# Substitutions in a nanobody designed against a Kre9/Knh1-like domain

The starting design is a 117-residue nanobody, modelled against a yeast cell wall synthesis Kre9/Knh1-like N-terminal domain-containing protein from Agaricales. All structures and binding outcomes here are computed predictions, and none has been measured.

Target sequence: MFLKSLTALALASFSAARIILQVPTNPVVGAETDINWSSDSASDPQSFTLFLLDANNLPFGLSANFGEVETSTGGTTVTIPSTVHEGQYVLRAVNSTSVDFVFATSPQFDITT

Starting nanobody: QVQLVESGGGLVQAGGSLRLSCAASGIDDIIILMAWYRQDPGKQRALVARIFGERTTKYDDSVKGRFTISRDNAKNTVHLQMNSLKPEDTAVYYCNAIGFSNLDEYWGQGTQVTVSS

Here is the predicted structure of the unmutated complex.
């Protein structure tokens, strides 16, 4: 649908969050995995909740909650729970009190066993 | 101890409406996903509607446009507004919830909906 309100969008210019979640290197079920992100906007939240989701069932396919992290750290080390199955996933950074608000979604990646 | 308690079921004529409610109690966690399932005798529970967070919803095709799921996060309550009811909507309806911290799954005991022609 083409929006006729382009000028209204320009007038409502907000500094949007610019968190960029990187694909984890060689993630394996049950193993420790480093997750990294960049943050380069003053509008970025000070913290967010980091989810692992089934890429084929967004947003309902919650596979892990890695918890709330400080944006400024740029990364965290997590353990991929043994309940996670091999498959295709994304990471999401969400507002911890309003999980419908998504700050970032990573590219899709595979988790192996 | 977490409990999900359904209410609002009952007998209604075709074309009528019911509003199901499910209240979660004993929660030391945030409930991130809530859903309604139905079960017919001898069959597996089937998804009717689900809500992630406050606003992201999904419906079974058979109820889309007739049923509306909503939740009140302050009270950990989910509702199913059931309009334009048909006899084939007759089933036991179950509330389902997923906790935030460990993604634990909880189920209610069910409430009967019977739609007469």
């Amino acid at each position: 649908m083409f929006l006729k309100s382009l000028t209204a969008l320009a007038l409502a210019s907000f500094s949007a969050a610019r968190i960029i979640l990187q694909v984890p290197t060689n993630p394996v079920v049950g193993a420790e995995t480093d997750i990294n992100w960049s943050s380069d906007s003053a509008s970025d939240p000070q913290s967010f909740t980091l989810f692992l989701l089934d890429a084929n069932n967004l947003p309902f396919g919650l596979s892990a909650n890695f918890g709330e992290v400080e944006t400024s750290t740029g990364g965290t080390t997590v353990t991929i729970p043994s309940t996670v199955h091999e498959g295709q996933y994304v990471l999401r950074a969400v507002n911890s009190t309003s999980v419908d608000f998504v700050f970032a979604t990573s590219p899709q990646f595979d988790i192996t066993t | 101890q977490v409990q999900l308690v359904e209410s609002g079921g009952g007998l209604v004529q075709a074309g009528g409406s019911l509003r199901l409610s499910c209240a979660a109690s004993g929660i030391d966690d945030i409930i991130i996903l809530m859903a309604w399932y139905r079960q017919d005798p001898g069959k597996q529970r089937a998804l009717v509607a689900r809500i992630f967070g406050e606003r992201t919803t999904k419906y079974d095709d058979s109820v889309k446009g007739r049923f509306t799921i909503s939740r009140d996060n302050a009270k950990n309550t989910v509702h199913l507004q059931m309009n334009s009811l048909k006899p084939e909507d007759t089933a036991v309806y179950y509330c389902n919830a997923i906790g935030f911290s460990n993604l634990d799954e909880y189920w209610g005991q069910g409430t009967q909906v019977t739609v007469s022609s």

Numbering runs sequentially along each chain, without an antibody scheme. The nanobody covers a largely hydrophobic patch. In CDR1, its Ile32 rests on target Phe51, Leu62 and Val99, and its Leu33 on target Phe60. In CDR2, Arg50, Phe52 and Lys58 also meet target Phe60, while the backbone of Glu54 and Arg55, along with Thr56, hydrogen bonds to target Asp100.

In CDR3, the binder's Phe100 lies against target Thr49, Phe51 and Asn65, with a backbone hydrogen bond to the last, and its Leu103 covers target Leu62, Ser63 and Ala64. Every substitution below is in the binder, and each mutant is made from and compared with the incumbent, the best design so far.

1. Binding is evaluated for threonine in place of Lys58, which is predicted neither to help nor to hurt. The shorter side chain still lies against target Phe60, and binder Phe52 picks up a contact with target Asp100. Lysine's length and positive charge appear dispensable, but the incumbent stays.

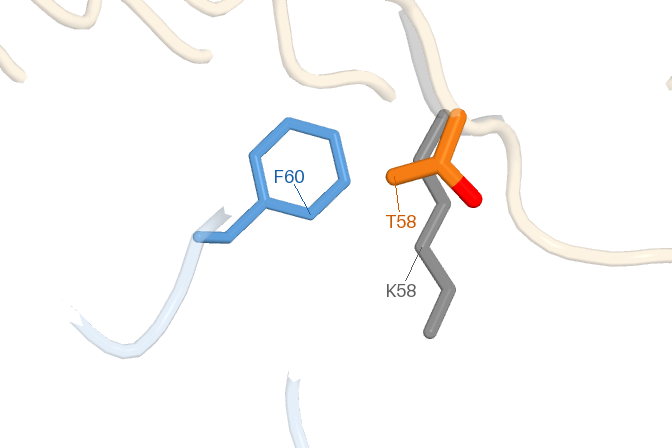
Threonine in place of Lys58 beside target Phe60, with the old side chain gray, the new one orange and target residues blue. Dashes in these pictures mark polar contacts in a single prediction; the description keeps to bonds found in a majority of the models.

2. With glutamine in place of Ser101, predicted affinity is essentially unaltered. Both side chains only graze target Asn65 from CDR3, so the longer amide seems to find nothing new to hold.

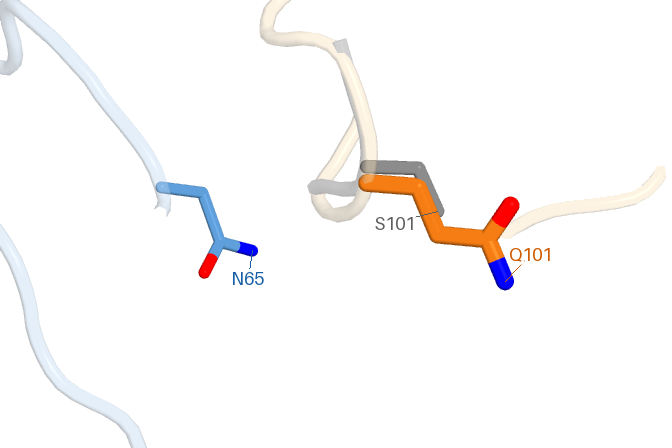
Glutamine in place of Ser101, near target Asn65.

3. Asparagine in place of Phe52, set against the incumbent, gives the incumbent a large advantage in predicted binding. The phenyl ring sits among target Pro59, Phe60, Leu62 and Val99, and the mutant cannot be placed reliably on the target. A small polar amide is presumably a poor filling for this oily hollow.

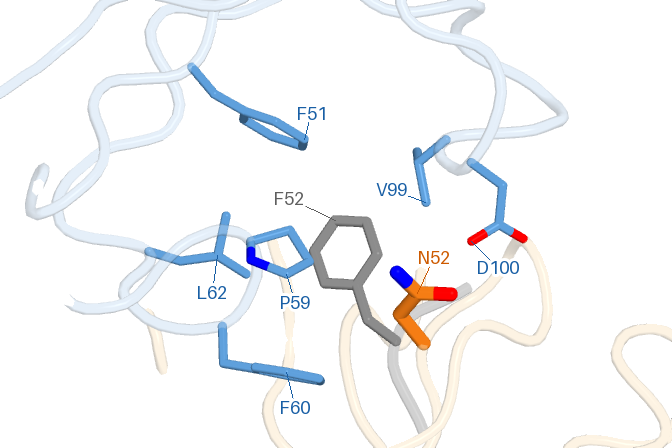
Asparagine in place of Phe52, laid onto the earlier design's pose, with target Phe51, Pro59, Phe60, Leu62, Val99 and Asp100.

4. Next comes leucine in place of Ile32, and predicted binding worsens. Leucine reaches the same target Phe51, Leu62 and Val99, and binder Thr56 even adds a backbone hydrogen bond to target Asp100. The contacts do not explain the loss, though isoleucine's branch close to the backbone may give a better fit.

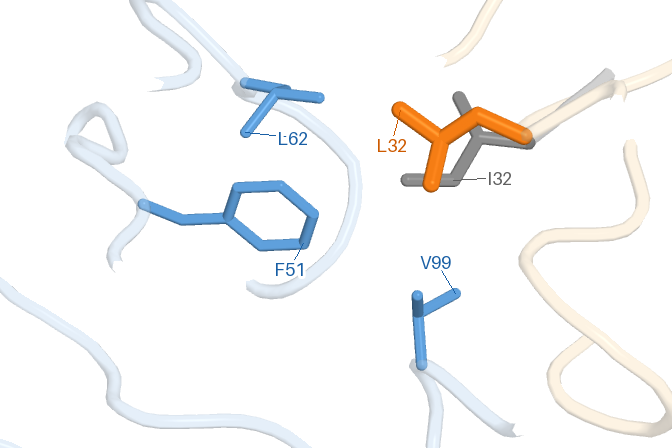
Leucine in place of Ile32, with target Phe51, Leu62 and Val99.

5. The mutant with serine in place of Asp28 and arginine in place of Ile98 probably stays level with the incumbent in modelled affinity. Position 28, in CDR1, has no lasting contact either way, and the new CDR3 arginine merely brushes target Leu62. Binder Phe52 loses that leucine, while Thr56 gains a backbone hydrogen bond to target Asp100. Neither substitution is kept.

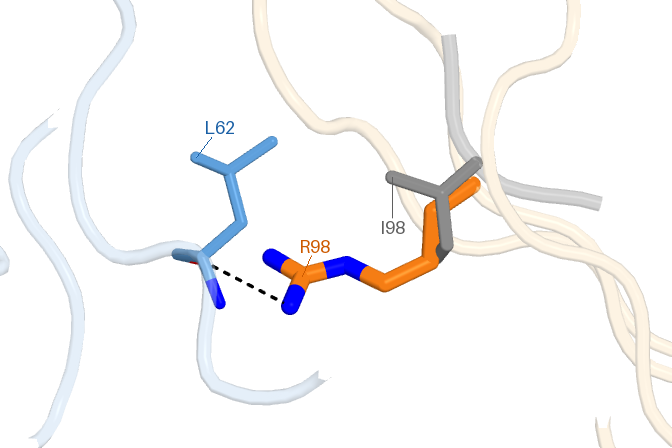
Arginine in place of Ile98, near target Leu62.

6. The predicted effect of phenylalanine in place of Ile32, together with tryptophan in place of Phe52, is weaker binding. Trp52 keeps the old ring's partners and extends to target Phe51, but Phe32 retains only target Val99, and binder Arg55 loses its backbone hydrogen bond to target Asp100. The enlarged side chains may compete for space, though neither can be blamed alone.

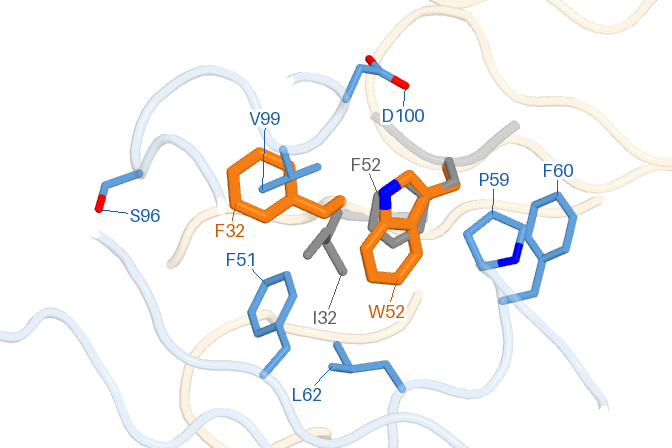
Tryptophan in place of Phe52 and phenylalanine in place of Ile32, with target Phe51, Pro59, Phe60, Leu62, Val99 and Asp100.

7. Isoleucine in place of Leu33 is evaluated next, and it helps predicted binding. Both isomers lie against target Phe60, so the gain is not a matter of new partners. Branching nearer the backbone may suit the ring better or steady the end of CDR1. This mutant becomes the incumbent.

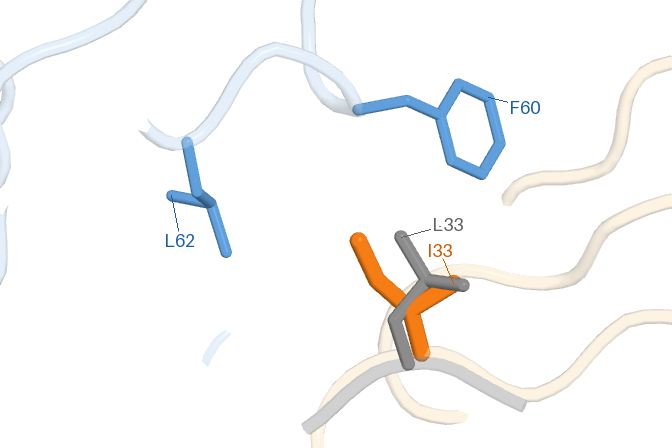
Isoleucine in place of Leu33, with target Phe60 and Leu62.

8. With glutamate in place of Lys58, predicted affinity is improved. Glutamate keeps the contact with target Phe60, and binder Arg50 now hydrogen bonds to target Asn57, although binder Glu54 comes close to the like charge of target Asp100. Since neutral threonine made no difference here, the negative charge may be what counts, perhaps by positioning Arg50. Glu58 joins Ile33 in the incumbent.

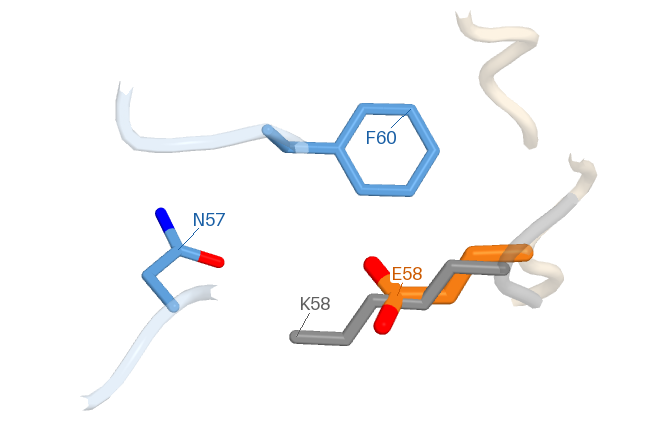
Glutamate in place of Lys58, with target Asn57 and Phe60.

9. Alanine in place of Glu58 with tyrosine in place of Leu103 leaves the incumbent far ahead in predicted binding. No dependable arrangement of the complex emerges. Alanine removes the acid beside target Phe60, and tyrosine puts a bulky ring where leucine lies on target Leu62, Ala64 and Asn65. Either or both could be responsible.

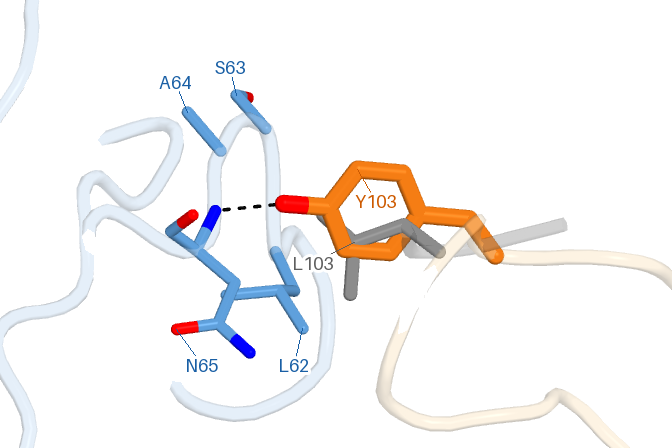
Tyrosine in place of Leu103, with target Leu62, Ser63, Ala64 and Asn65.

10. For leucine in place of Phe52, predicted binding holds. Leucine keeps target Pro59, Phe60 and Val99 but falls short of Leu62. Binder Thr56 leaves target Pro59, while around target Asp100 the binder's Arg55 regains its backbone hydrogen bond and Glu54 no longer sits so close. Taken with the asparagine mutant, this suggests that hydrophobic bulk matters more than aromaticity. The incumbent keeps Phe52.

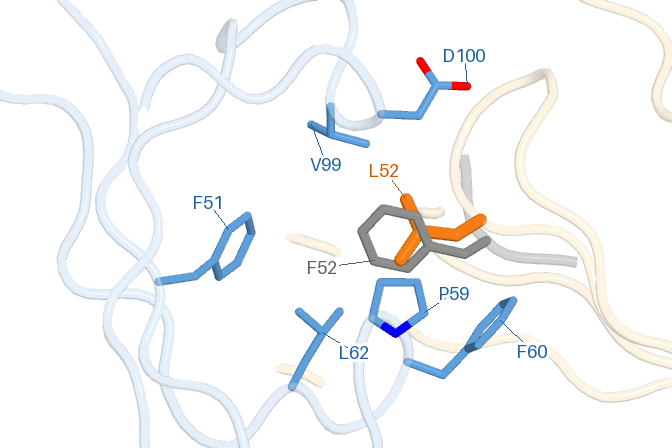
Leucine in place of Phe52, with target Phe51, Pro59, Phe60, Leu62, Val99 and Asp100.

11. The mutant with asparagine in place of Gly53 probably sinks far below the incumbent in modelled affinity. Glycine skims target Val99 and Asp100, and asparagine adds only a faint touch on target Ser98. Its neighbours shift: binder Ile32 loses target Phe51, Phe52 gains target Asp100, and Thr56 moves from target Pro59 to Phe60. This CDR2 turn may need glycine's small size or backbone freedom.

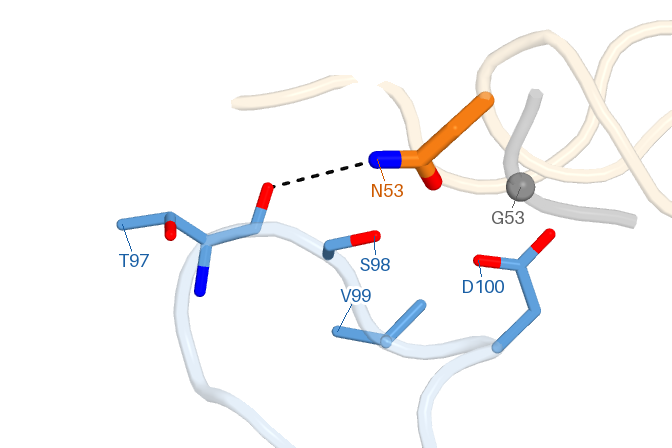
Asparagine in place of Gly53, with target Thr97, Ser98, Val99 and Asp100.

12. The expected effect of leucine in place of Arg50 is much weaker binding. Leucine still meets target Phe60 but cannot hydrogen bond to target Asn57. Binder Ile33 also loses target Phe60, and Phe52 and Thr56 lose target Pro59, although Arg55 regains its backbone hydrogen bond to target Asp100. Arginine's long stem and polar tip seem to organize this side of the interface.

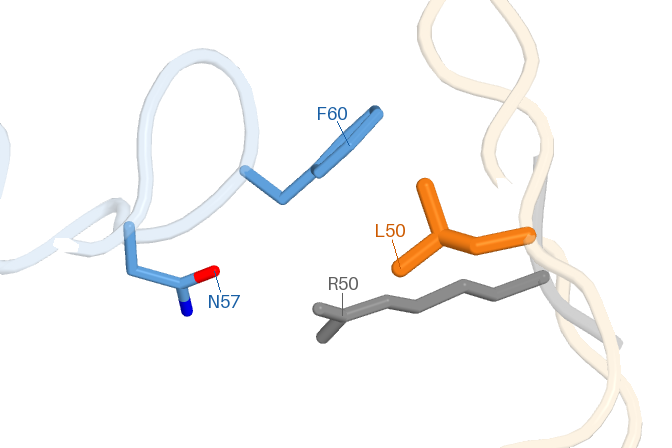
Leucine in place of Arg50, with target Asn57 and Phe60.

13. Proline in place of Ile33 is predicted to hurt binding badly. It scarcely reaches target Phe60, and binder Ile32 comes away from target Phe51 and Leu62. Binder Phe52 trades target Leu62 for Phe51 and Asp100, and Arg55 gains a backbone hydrogen bond to that aspartate. Proline's short ring and constrained backbone probably distort CDR1.

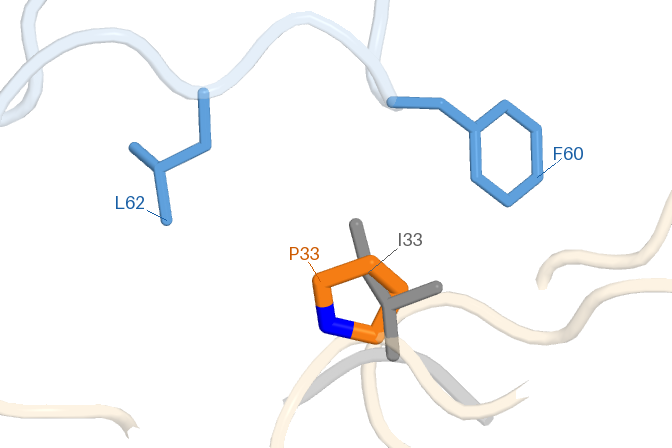
Proline in place of Ile33, with target Phe60 and Leu62.

14. With threonine in place of Ser101, predicted affinity is about the same. Like serine and glutamine, threonine only skirts target Asn65. Binder Glu54 is no longer close to target Asp100, yet no benefit follows, suggesting that this repulsion costs little.

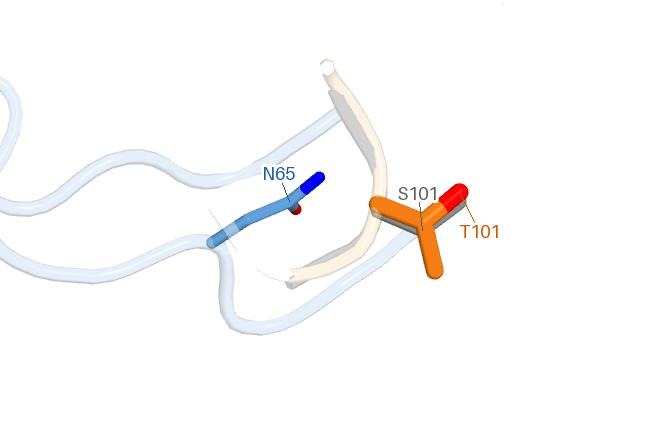
Threonine in place of Ser101, near target Asn65.

15. Serine in place of Thr56 ties with the incumbent in predicted binding. Threonine rests on target Pro59 and hydrogen bonds to target Asp100, whereas serine makes only glancing contact with these and target Phe60. The threonine's interactions therefore appear to contribute little, though it remains in the incumbent.

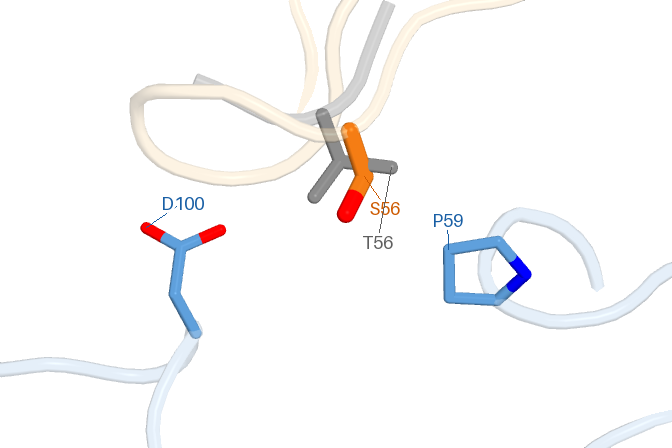
Serine in place of Thr56, with target Pro59 and Asp100.

16. When threonine in place of Ile51 is paired with histidine in place of Arg55, predicted binding holds. Position 51 hardly meets target Phe60 in either form. Histidine lies against target Asp100 as arginine does and adds a backbone hydrogen bond, while binder Thr56 gains target Phe60. A full positive charge at 55 seems unnecessary, at least in this pairing. Neither substitution is carried forward.

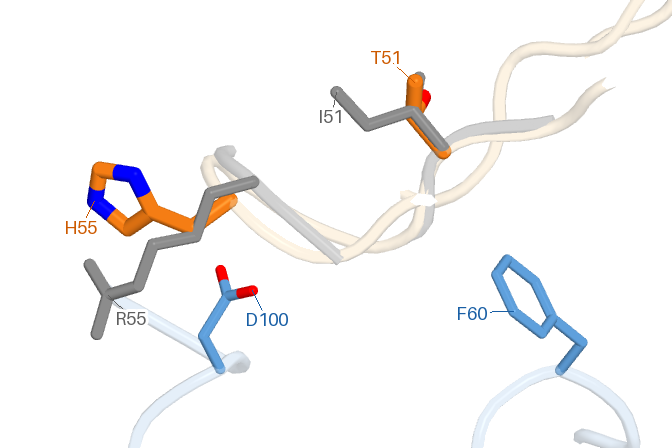
Histidine in place of Arg55 and threonine in place of Ile51, with target Phe60 and Asp100.

17. The mutant with valine in place of Leu103 probably stays level with the incumbent in modelled affinity. Valine keeps target Leu62 and Ala64 and exchanges Asn65 for Ser63. Binder Ile32, Phe52 and Phe100 lose target Phe51, Leu62 and Val99, respectively, at no evident cost. A smaller aliphatic side chain appears adequate here, but Leu103 stays.

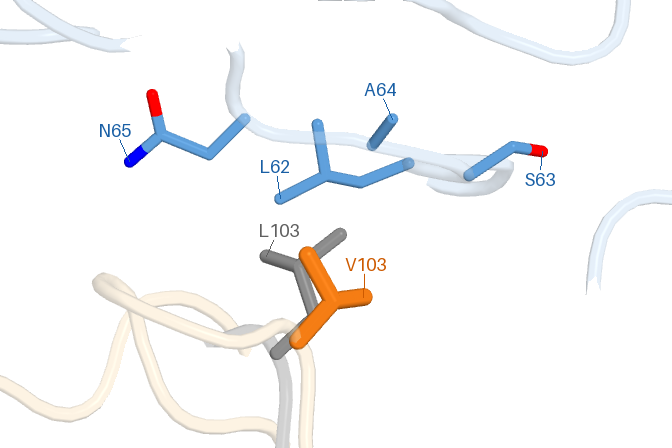
Valine in place of Leu103, with target Leu62, Ser63, Ala64 and Asn65.

18. The predicted effect of leucine in place of Ile32, now alongside Ile33 and Glu58, is again weaker binding. Target Phe51, Leu62 and Val99 all remain in contact. The same result in a different background strengthens the inference that this site is sensitive to side-chain shape.

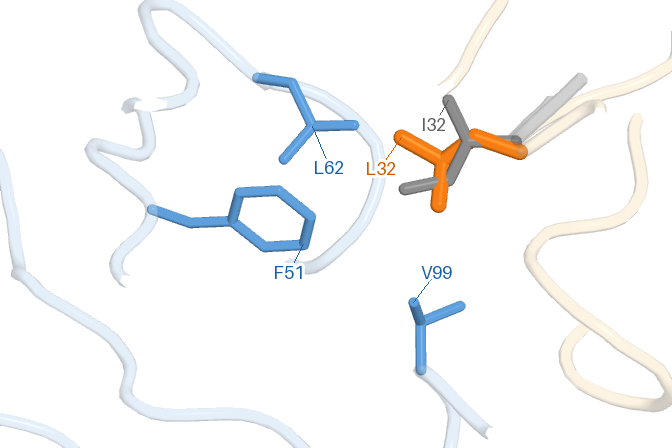
Leucine in place of Ile32, with target Phe51, Leu62 and Val99.

19. Binding is evaluated for leucine in place of Gly99 with arginine in place of Ser101, a pair that is predicted to help. Binder position 99 has no stable target contact before or after, Arg101 only brushes target Asn65, and binder Thr56 loses its hydrogen bond to target Asp100. These contacts do not account for the gain. Leucine might stiffen CDR3, or arginine might offer favorable charge, but neither is tested alone. Both are kept.

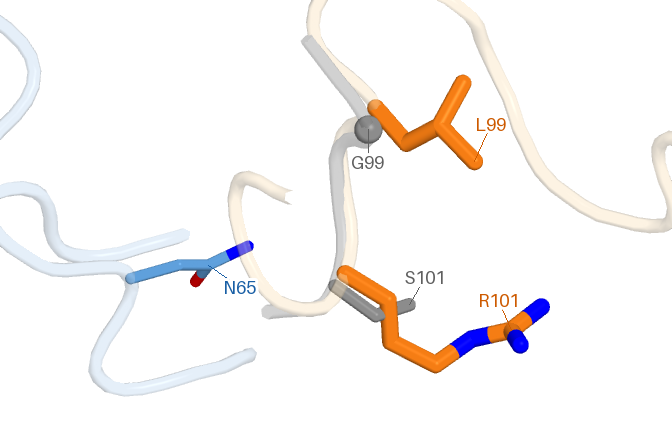
Arginine in place of Ser101 and leucine in place of Gly99, with target Asn65.

This last incumbent is the best design overall. It carries Ile33, Glu58, Leu99 and Arg101, has a confidently modelled interface, and is predicted to bind far better than the starting nanobody.

Final nanobody: QVQLVESGGGLVQAGGSLRLSCAASGIDDIIIIMAWYRQDPGKQRALVARIFGERTTEYDDSVKGRFTISRDNAKNTVHLQMNSLKPEDTAVYYCNAILFRNLDEYWGQGTQVTVSS

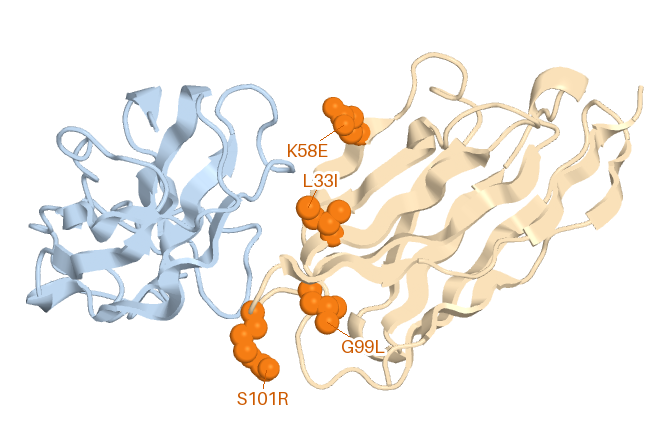
The whole final complex, with the target pale blue, the binder pale orange and the side chains that differ from the start as orange spheres.

For this target, the predictions favor closely fitted hydrophobic side chains over its Phe51, Pro59, Phe60, Leu62 and Val99. That means isoleucine at binder positions 32 and 33 and phenylalanine or leucine at 52. Around target Phe60, they favor binder Arg50, hydrogen bonded to target Asn57, together with Glu58. In CDR3, leucine or valine serves at 103, and Leu99 with Arg101 is favored as a pair. Binder Phe100 covers target Thr49, Phe51 and Val99 and makes a backbone hydrogen bond to Asn65, but it is never varied, so its needs are untested.

The predictions tolerate some change at binder positions 55 and 56, beside target Asp100. They argue against leucine at 32 or 50, proline at 33 and asparagine at 52 or 53, where glycine is best retained. They also disfavor Phe32 combined with Trp52, and Ala58 combined with Tyr103.